User: The target is the N-terminal cyclin domain of human G1/S-specific cyclin-D1: LRAMLKAEETCAPSVSYFKCVQKEVLPSMRKIVATWMLEVCEEQKCEEEVFPLAMNYLDRFLSLEPVKKSRLQLLGATCMFVASKMKETIPLTAEKLCIYTDNSIRPEELLQMELLLVNKLKWNL

The starting binder is this nanobody, with both chains numbered sequentially: EVQLVESGGGLVKPGGSLRLSCAASGFIFRIFQMAWFRQAPGKEREFVSAIDLSGGTNYADSVKGRFTISRDNAKNSLYLQMNSLRAEDTAVYYCARAKGANHGLGVEDFAYWGQGTLVTVSS

Folding the sequences together gives this model.
């Protein structure tokens, strides 16, 4: 109860994770990865729900787990991967998302991050 | 295939201006950081300016206040407005595209390069 109340009062919806949780991820970096996510969704003509859901996943994960700045794009790609699987008849593939990162992310890394993401969000997708 | 084609170089007197252009094709231009680098004779390629996909800009100290980078995502084009040119600005100028969503500004952070356009600043 006390830990739950403290989280709600300090890092819950009214408190930015940039102050409470993150050491390396800055608001400017979130803006860049969010812009990238939006542009990929538009290029792939994703369902309109995909981008906001992916951002919801991103923000929830960043509220719970410190992330190295070098892994922020991987997290963003993973959030789109999961959101697309939840909302689309023909979802984005791991291979397609890796192409959008200029293959700086391997499909196996994306699948590994997917497991971490869904575990941290306690499968509340 | 990724292609970057620079243009707009030439001979200009000190204090003059030039505008460089880079036409991009073979990739989704709007999702990559783009940059200008330059290489003077006998020297290593050095960073000049970059613009990220959100429009944020960075400049080498030596050009800050004189050069302005911009992009036009509808035309898949990158630009460099160079004002108050000096002899030390003489170099081949290269258009470059970042690796993925890389935010670094070193030569190693960029994957694709154009052929370059020569800028000569001389009396």
């Amino acid at each position: 109860l006390r830990a739950m109340l403290k989280a709600e009062e300090t890092c819950a919806p009214s408190v930015s994770y940039f102050k409470c949780v993150q050491k390396e991820v800055l608001p400017s970096m979130r803006k860049i990865v969010a812009t990238w996510m939006l542009e990929v969704c538009e290029e792939q003509k994703c369902e309109e729900e995909v981008f906001p859901l992916a951002m919801n996943y991103l923000d929830r994960f960043l509220s719970l787990e410190p992330v190295k700045k070098s892994r922020l794009q991987l997290l963003g790609a993973t959030c789109m991967f999961v959101a697309s699987k939840m909302k689309e008849t023909i979802p984005l593939t791991a291979e397609k998302l890796c192409i959008y990162t200029d293959n700086s992310i391997r499909p196996e890394e994306l699948l590994q991050m997917e497991l971490l993401l869904v575990n941290k969000l306690k499968w509340n997708l | 295939e990724v292609q970057l084609v620079e243009s707009g170089g030439g001979l200009v007197k000190p204090g003059g201006s030039l505008r460089l252009s880079c036409a991009a094709s073979g990739f989704i231009f709007r999702i990559f950081q783009m940059a200008w680098f330059r290489q003077a004779p006998g020297k290593e390629r050095e960073f000049v300016s970059a613009i990220d996909l959100s429009g944020g800009t960075n400049y080498a100290d030596s050009v800050k206040g004189r050069f302005t980078i911009s992009r036009d995502n509808a035309k898949n084009s990158l630009y460099l407005q160079m004002n108050s040119l000096r002899a030390e600005d003489t170099a081949v100028y290269y258009c470059a595209r970042a690796k993925g969503a890389n935010h670094g500004l070193g030569v190693e952070d960029f994957a694709y390069w154009g052929q370059g356009t020569l800028v000569t600043v001389s009396s």

Advisor: Every structure and binding outcome here is predicted rather than measured.

User: For the first trial, would Ser54→Trp give me a better binder than I have now?

Advisor: No, a worse one is predicted. Ser54, in the binder's CDR2 loop, rests against target Lys31 and hydrogen bonds to Thr35. With tryptophan, the nanobody has no reliable placement, perhaps because the large ring fits poorly against this helix. The starting design remains the parent sequence.

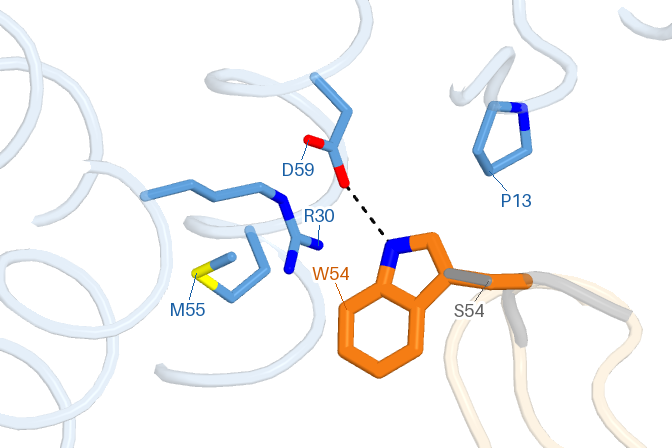
Ser54→Trp is shown with the old binder laid onto the new pose, the old side chain gray, the new one orange, and target Pro13, Arg30, Met55 and Asp59 blue. Throughout, dashed lines are the polar contacts of just the one model drawn; the description keeps to bonds found in a majority of the models.

User: Is the variant with Ser54→Ala and Ala101→Leu predicted to bind more strongly?

Advisor: Yes, far more strongly, and it becomes the parent sequence. In CDR3, Ala101 touches only target Gln73, whereas leucine also reaches Ile32, Val33 and Trp36. Binder Ala54 gives up the hydrogen bond but lies against target Lys31 and Thr35. Leucine's cover of a hydrophobic patch is a likely benefit, though the trial does not separate the two substitutions.

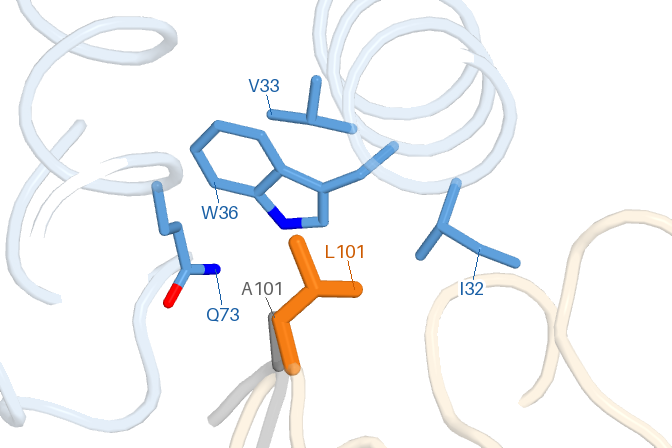
Ala101→Leu is shown with target Ile32, Val33, Trp36 and Gln73.

User: Does Phe32→Tyr make it bind better?

Advisor: No, predicted binding stays about the same. Either ring at this CDR1 position meets target Asp102. Tyrosine adds a hydrogen bond to it, as does the backbone of binder Gly100, but these may only replace bonds to water. Phe32 stays.

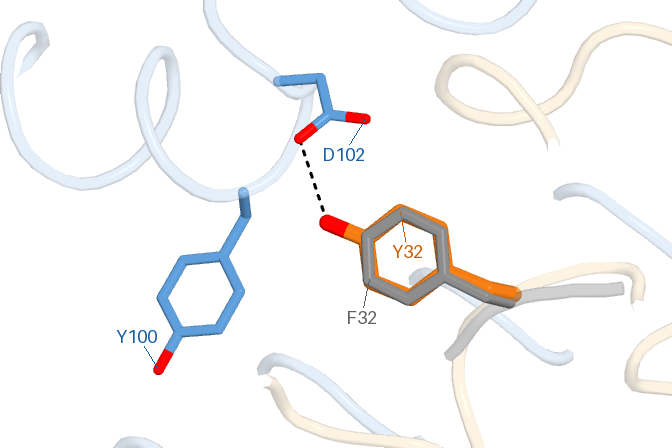
Phe32→Tyr is shown with target Tyr100 and Asp102.

User: Would Ile31→Arg outcompete the parent sequence?

Advisor: No, it is expected to lose, so Ile31 stays. This CDR1 isoleucine sits against target Trp36 and Glu39. Arginine forms a salt bridge with Glu39 but leaves Trp36, the pose shifts, and binder Ile28 loses target Glu43 and Tyr100. The charge pair apparently cannot make up for the lost packing.

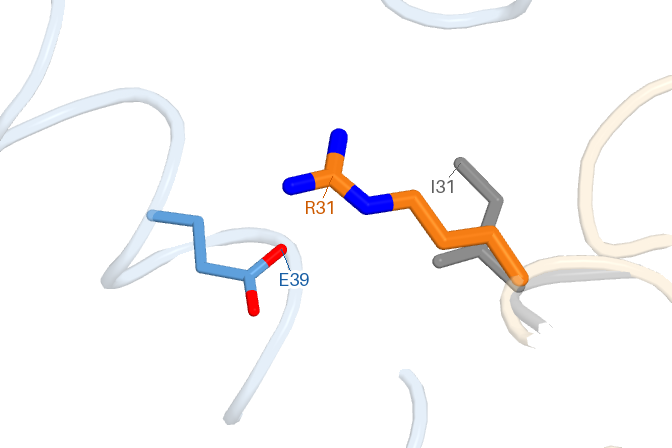
Ile31→Arg is shown with target Glu39, the old binder laid onto the new pose.

User: How does Ile28→Thr with Leu101→Ala fare against the parent sequence?

Advisor: It fares far worse in the prediction, and neither substitution is kept. In the parent, Ile28 of CDR1 touches target Glu43 and Tyr100, while Leu101 covers the patch around target Trp36. With both shortened, no dependable pose emerges. Lost nonpolar surface is a plausible cause, though each position's share is unclear.

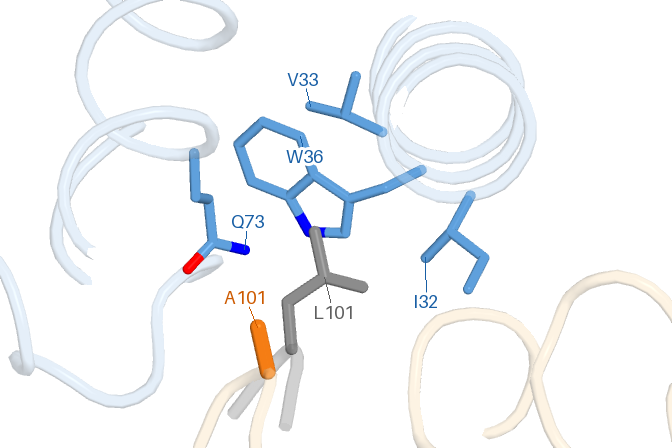
Leu101→Ala is shown with target Ile32, Val33, Trp36 and Gln73.

User: Is the Gly100→Asn variant a stronger or weaker binder than the parent sequence?

Advisor: Stronger, as modelled. Gly100 in CDR3 only grazes target Thr101 and Asp102. Asparagine reaches target Ser104 and hydrogen bonds to it, suggesting that a small amide suits this polar edge of the site. This variant becomes the parent sequence.

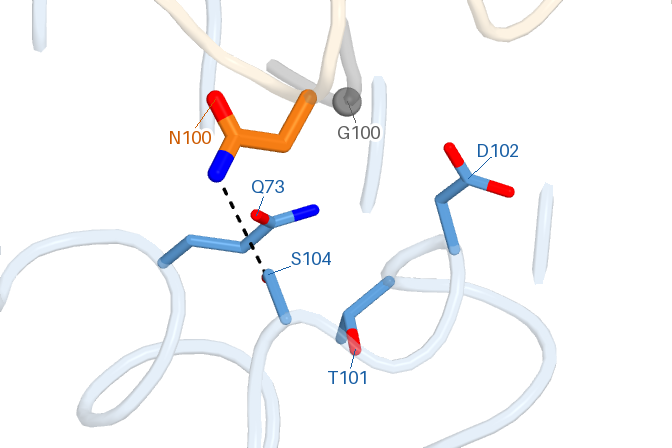
Gly100→Asn is shown with target Gln73, Thr101, Asp102 and Ser104.

User: Would Ile31→Arg give me a better binder on this new parent?

Advisor: No, a far worse one is predicted, and it is dropped. Here arginine hydrogen bonds to the backbone of target Glu39, forms a salt bridge with Glu43 and touches Tyr100. Yet it again abandons Trp36, and binder Ile28 again loses its contacts. Both trials suggest that compact hydrophobic packing matters more at this position than pairing with nearby acids.

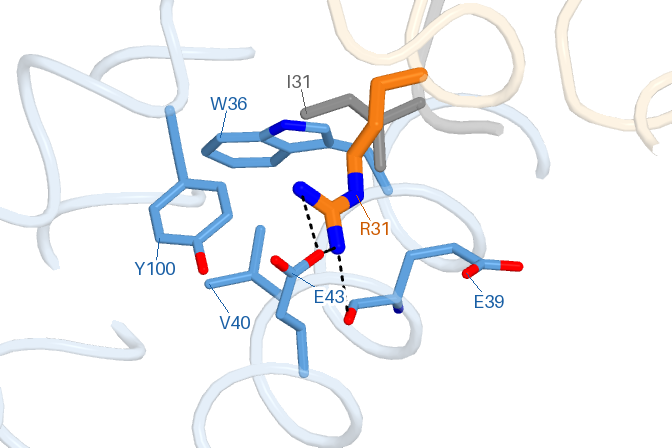
Ile31→Arg is shown with target Trp36, Glu39, Val40, Glu43 and Tyr100.

User: Is Ile31→Lys with His103→Ile predicted to bind more strongly?

Advisor: No, far more weakly, so the parent sequence stands. There, Ile31 meets target Trp36 and Glu39, and His103 in CDR3 meets target Met29 and Ile32. The variant's placement is too uncertain to read contacts from. Lysine may share arginine's difficulty at position 31, but the other substitution could also contribute.

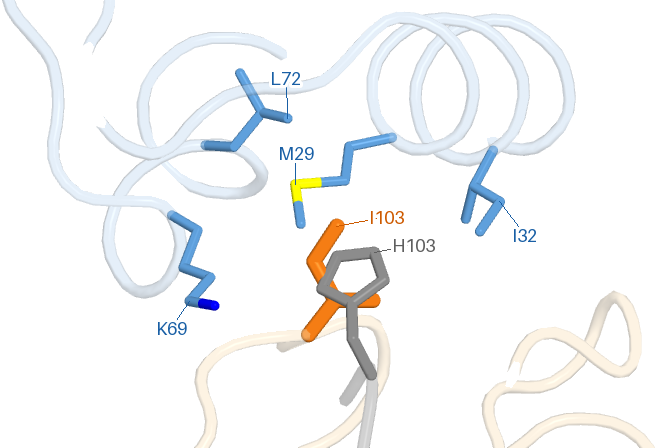
His103→Ile is shown with target Met29, Ile32, Lys69 and Leu72.

User: Do Ala54→Ser and Leu101→Tyr improve binding?

Advisor: No, computed binding is far worse, and both are discarded. Tyrosine keeps leucine's contacts with target Ile32 and Gln73 but loses Val33 and Trp36. Serine touches target Thr35 but no longer Lys31. Binder Ile31 also comes off Trp36, and binder Arg30 trades its salt bridge with target Glu43 for one with Glu42. A flat, hydroxyl-tipped ring may fit the patch less well than leucine, although its effect is not isolated.

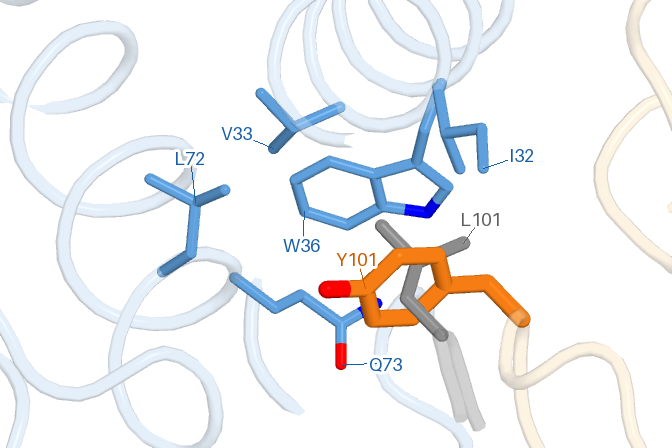
Leu101→Tyr is shown with target Ile32, Val33, Trp36, Leu72 and Gln73.

User: Would Phe32→Asn with Asn100→Leu outcompete the parent sequence?

Advisor: No, the prediction is that it would probably lose, so the parent stays. Asn32 lacks the ring's steady contact with target Asp102, and Leu100 touches target Ser104 without the amide's hydrogen bond. Binder Ile31 also loses target Trp36, while binder Leu53 and His103 lose target Ile32. Either substitution might loosen the central packing.

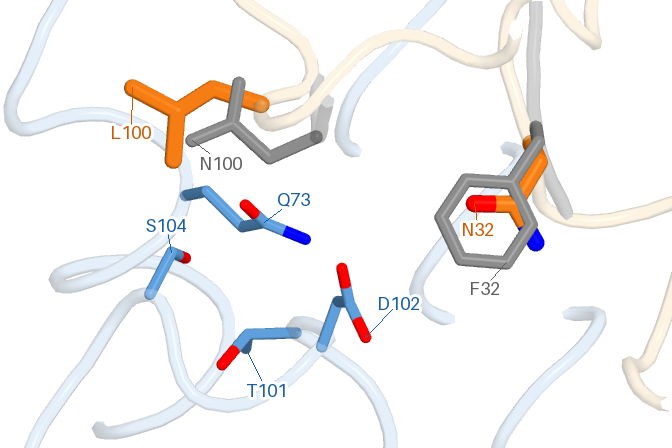
Asn100→Leu and Phe32→Asn are shown with target Gln73, Thr101, Asp102 and Ser104.

User: How does the combination of Ile28→Thr, Asn100→Gly and His103→Phe fare?

Advisor: It fares slightly better in the prediction and becomes the parent sequence. Phe103 keeps histidine's contacts with target Met29 and Ile32 and adds Lys69 and Leu72. Thr28 lets go of target Glu43 and Tyr100, and Gly100 exchanges the bond to target Ser104 for a backbone hydrogen bond to Asp102. The larger, less polar ring may offset those losses, but no substitution can be credited alone.

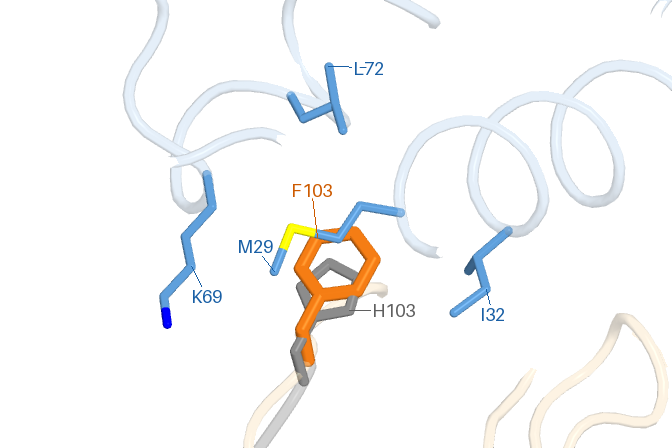
His103→Phe is shown with target Met29, Ile32, Lys69 and Leu72.

User: In this background, is Phe32→Tyr stronger or weaker than the parent sequence?

Advisor: Neither, it is modelled as about on par. Tyrosine leans on target Asp102 as phenylalanine does, this time without a hydrogen bond, and binder Phe103 loses target Leu72. The hydroxyl again seems to offer little, so Phe32 is retained.

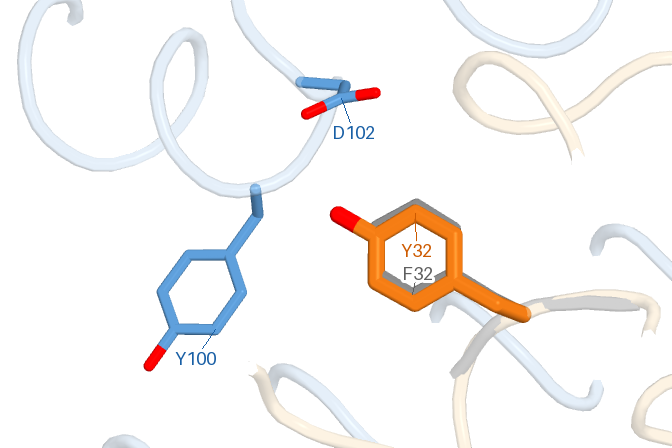
Phe32→Tyr is shown with target Tyr100 and Asp102.

User: Would Phe32→Gln, Gly100→Leu and Leu101→Ala together give me a better binder?

Advisor: No, a far worse one is expected, and none is kept. Gln32 and Leu100 both lose their predecessors' hold on target Asp102. Ala101 leaves the hydrophobic patch and only brushes target Lys69, Ser70 and Gln73. Leu100 does reach target Trp36 and Gln73, but a leucine one position earlier apparently cannot make up for the combined losses.

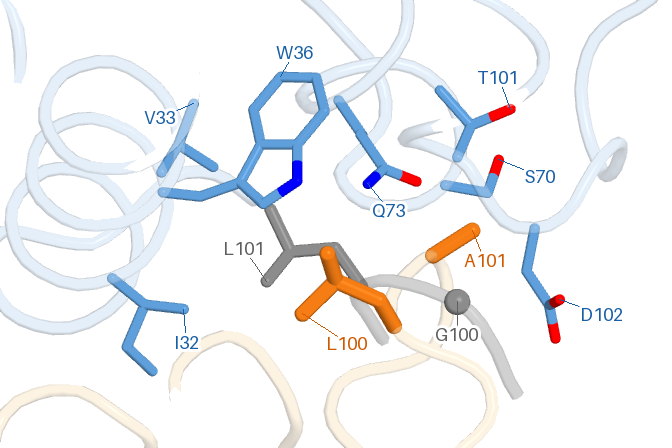
Leu101→Ala and Gly100→Leu are shown with target Ile32, Val33, Trp36, Gln73 and Asp102.

User: Is the variant with Phe32→Tyr, Ala54→Tyr and Leu101→Met predicted to bind more strongly?

Advisor: No, more weakly, so the parent stands. Methionine preserves leucine's contacts, but Tyr54 moves from target Lys31 and Thr35 to Met29, Ile32 and Lys69, and Tyr32 leaves target Asp102 to skim Trp36. The pose shifts, and binder Arg30 loses its salt bridges with target Glu39 and Glu43. Bulk at position 54 is a reasonable suspect, given the tryptophan trial.

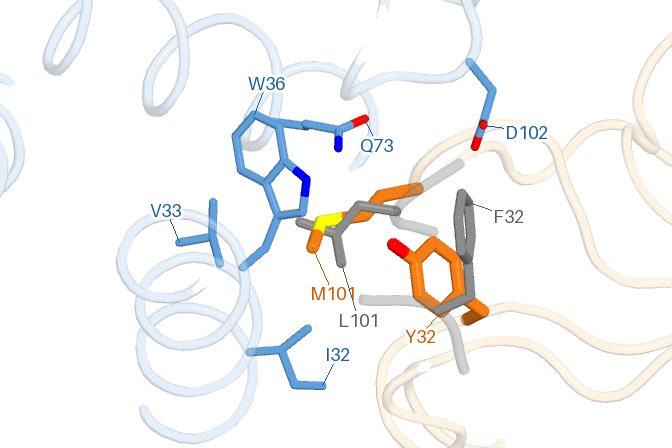
Leu101→Met and Phe32→Tyr are shown with target Ile32, Val33, Trp36, Gln73 and Asp102.

User: Do Leu53→Val, Gly100→Arg and Phe103→Leu make it bind better?

Advisor: No, predicted binding is far worse, and all three are dropped. In CDR2, Val53 keeps target Ile32 but loses Thr35 and Trp36, while binder Leu103 loses target Ile32 and Leu72. Arg100 swaps glycine's bond to target Asp102 for contacts with Trp36 and Gln73 and a salt bridge with Glu39. The nanobody shifts and its Arg30 loses its salt bridges, so smaller hydrophobic side chains and competition for Glu39 may both hurt.

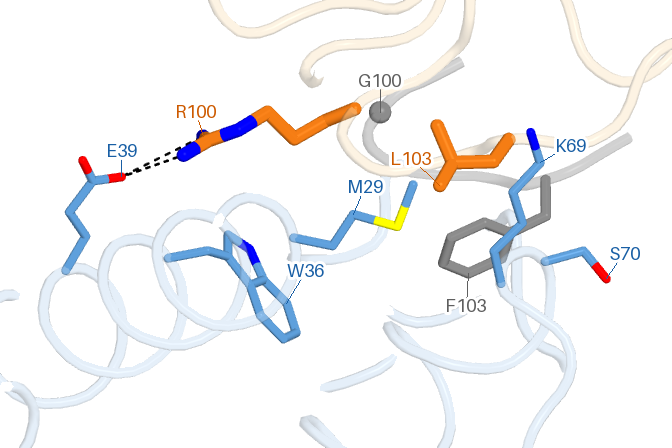
Phe103→Leu and Gly100→Arg are shown with target Met29, Trp36, Glu39, Lys69 and Ser70, the old binder laid onto the new pose.

User: Which design is best overall, and what does this target want?

Advisor: The best carries Ile28→Thr, Ser54→Ala, Ala101→Leu and His103→Phe: EVQLVESGGGLVKPGGSLRLSCAASGFTFRIFQMAWFRQAPGKEREFVSAIDLAGGTNYADSVKGRFTISRDNAKNSLYLQMNSLRAEDTAVYYCARAKGLNFGLGVEDFAYWGQGTLVTVSS

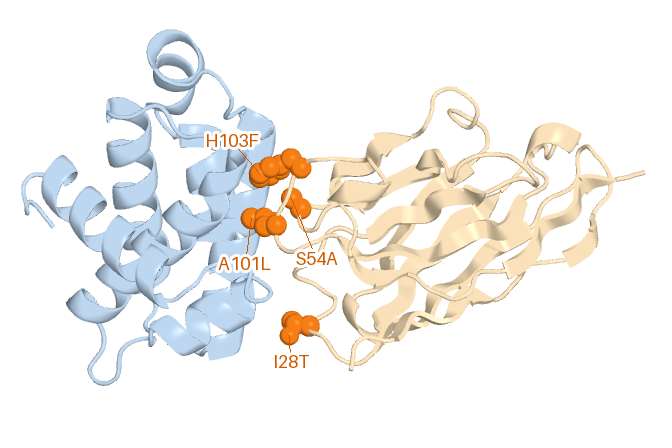
The whole complex is shown with the target pale blue, the binder pale orange and side chains that differ from the start as orange spheres.

It is predicted to bind far better than the start, with moderate confidence in its interface.

The predictions favor hydrophobic cover around target Ile32 and Trp36, supplied by binder Ile31, Leu53 and Leu101, with an aromatic Phe103 extending toward target Leu72. Around this core, they favor a small residue at binder position 54 and a positive Arg30 paired with target Glu39 and Glu43. Target Asp102 is met by the binder's Arg97 salt bridge, Gly100 backbone and an aromatic ring at position 32. Asparagine at binder position 100 also helps in the background where it is tried alone.

The predictions argue against arginine at binder position 31 and tryptophan at 54. Less directly, the combined substitutions caution against alanine or tyrosine at 101, leucine or arginine at 100, and new salt bridges that come at the expense of the hydrophobic core.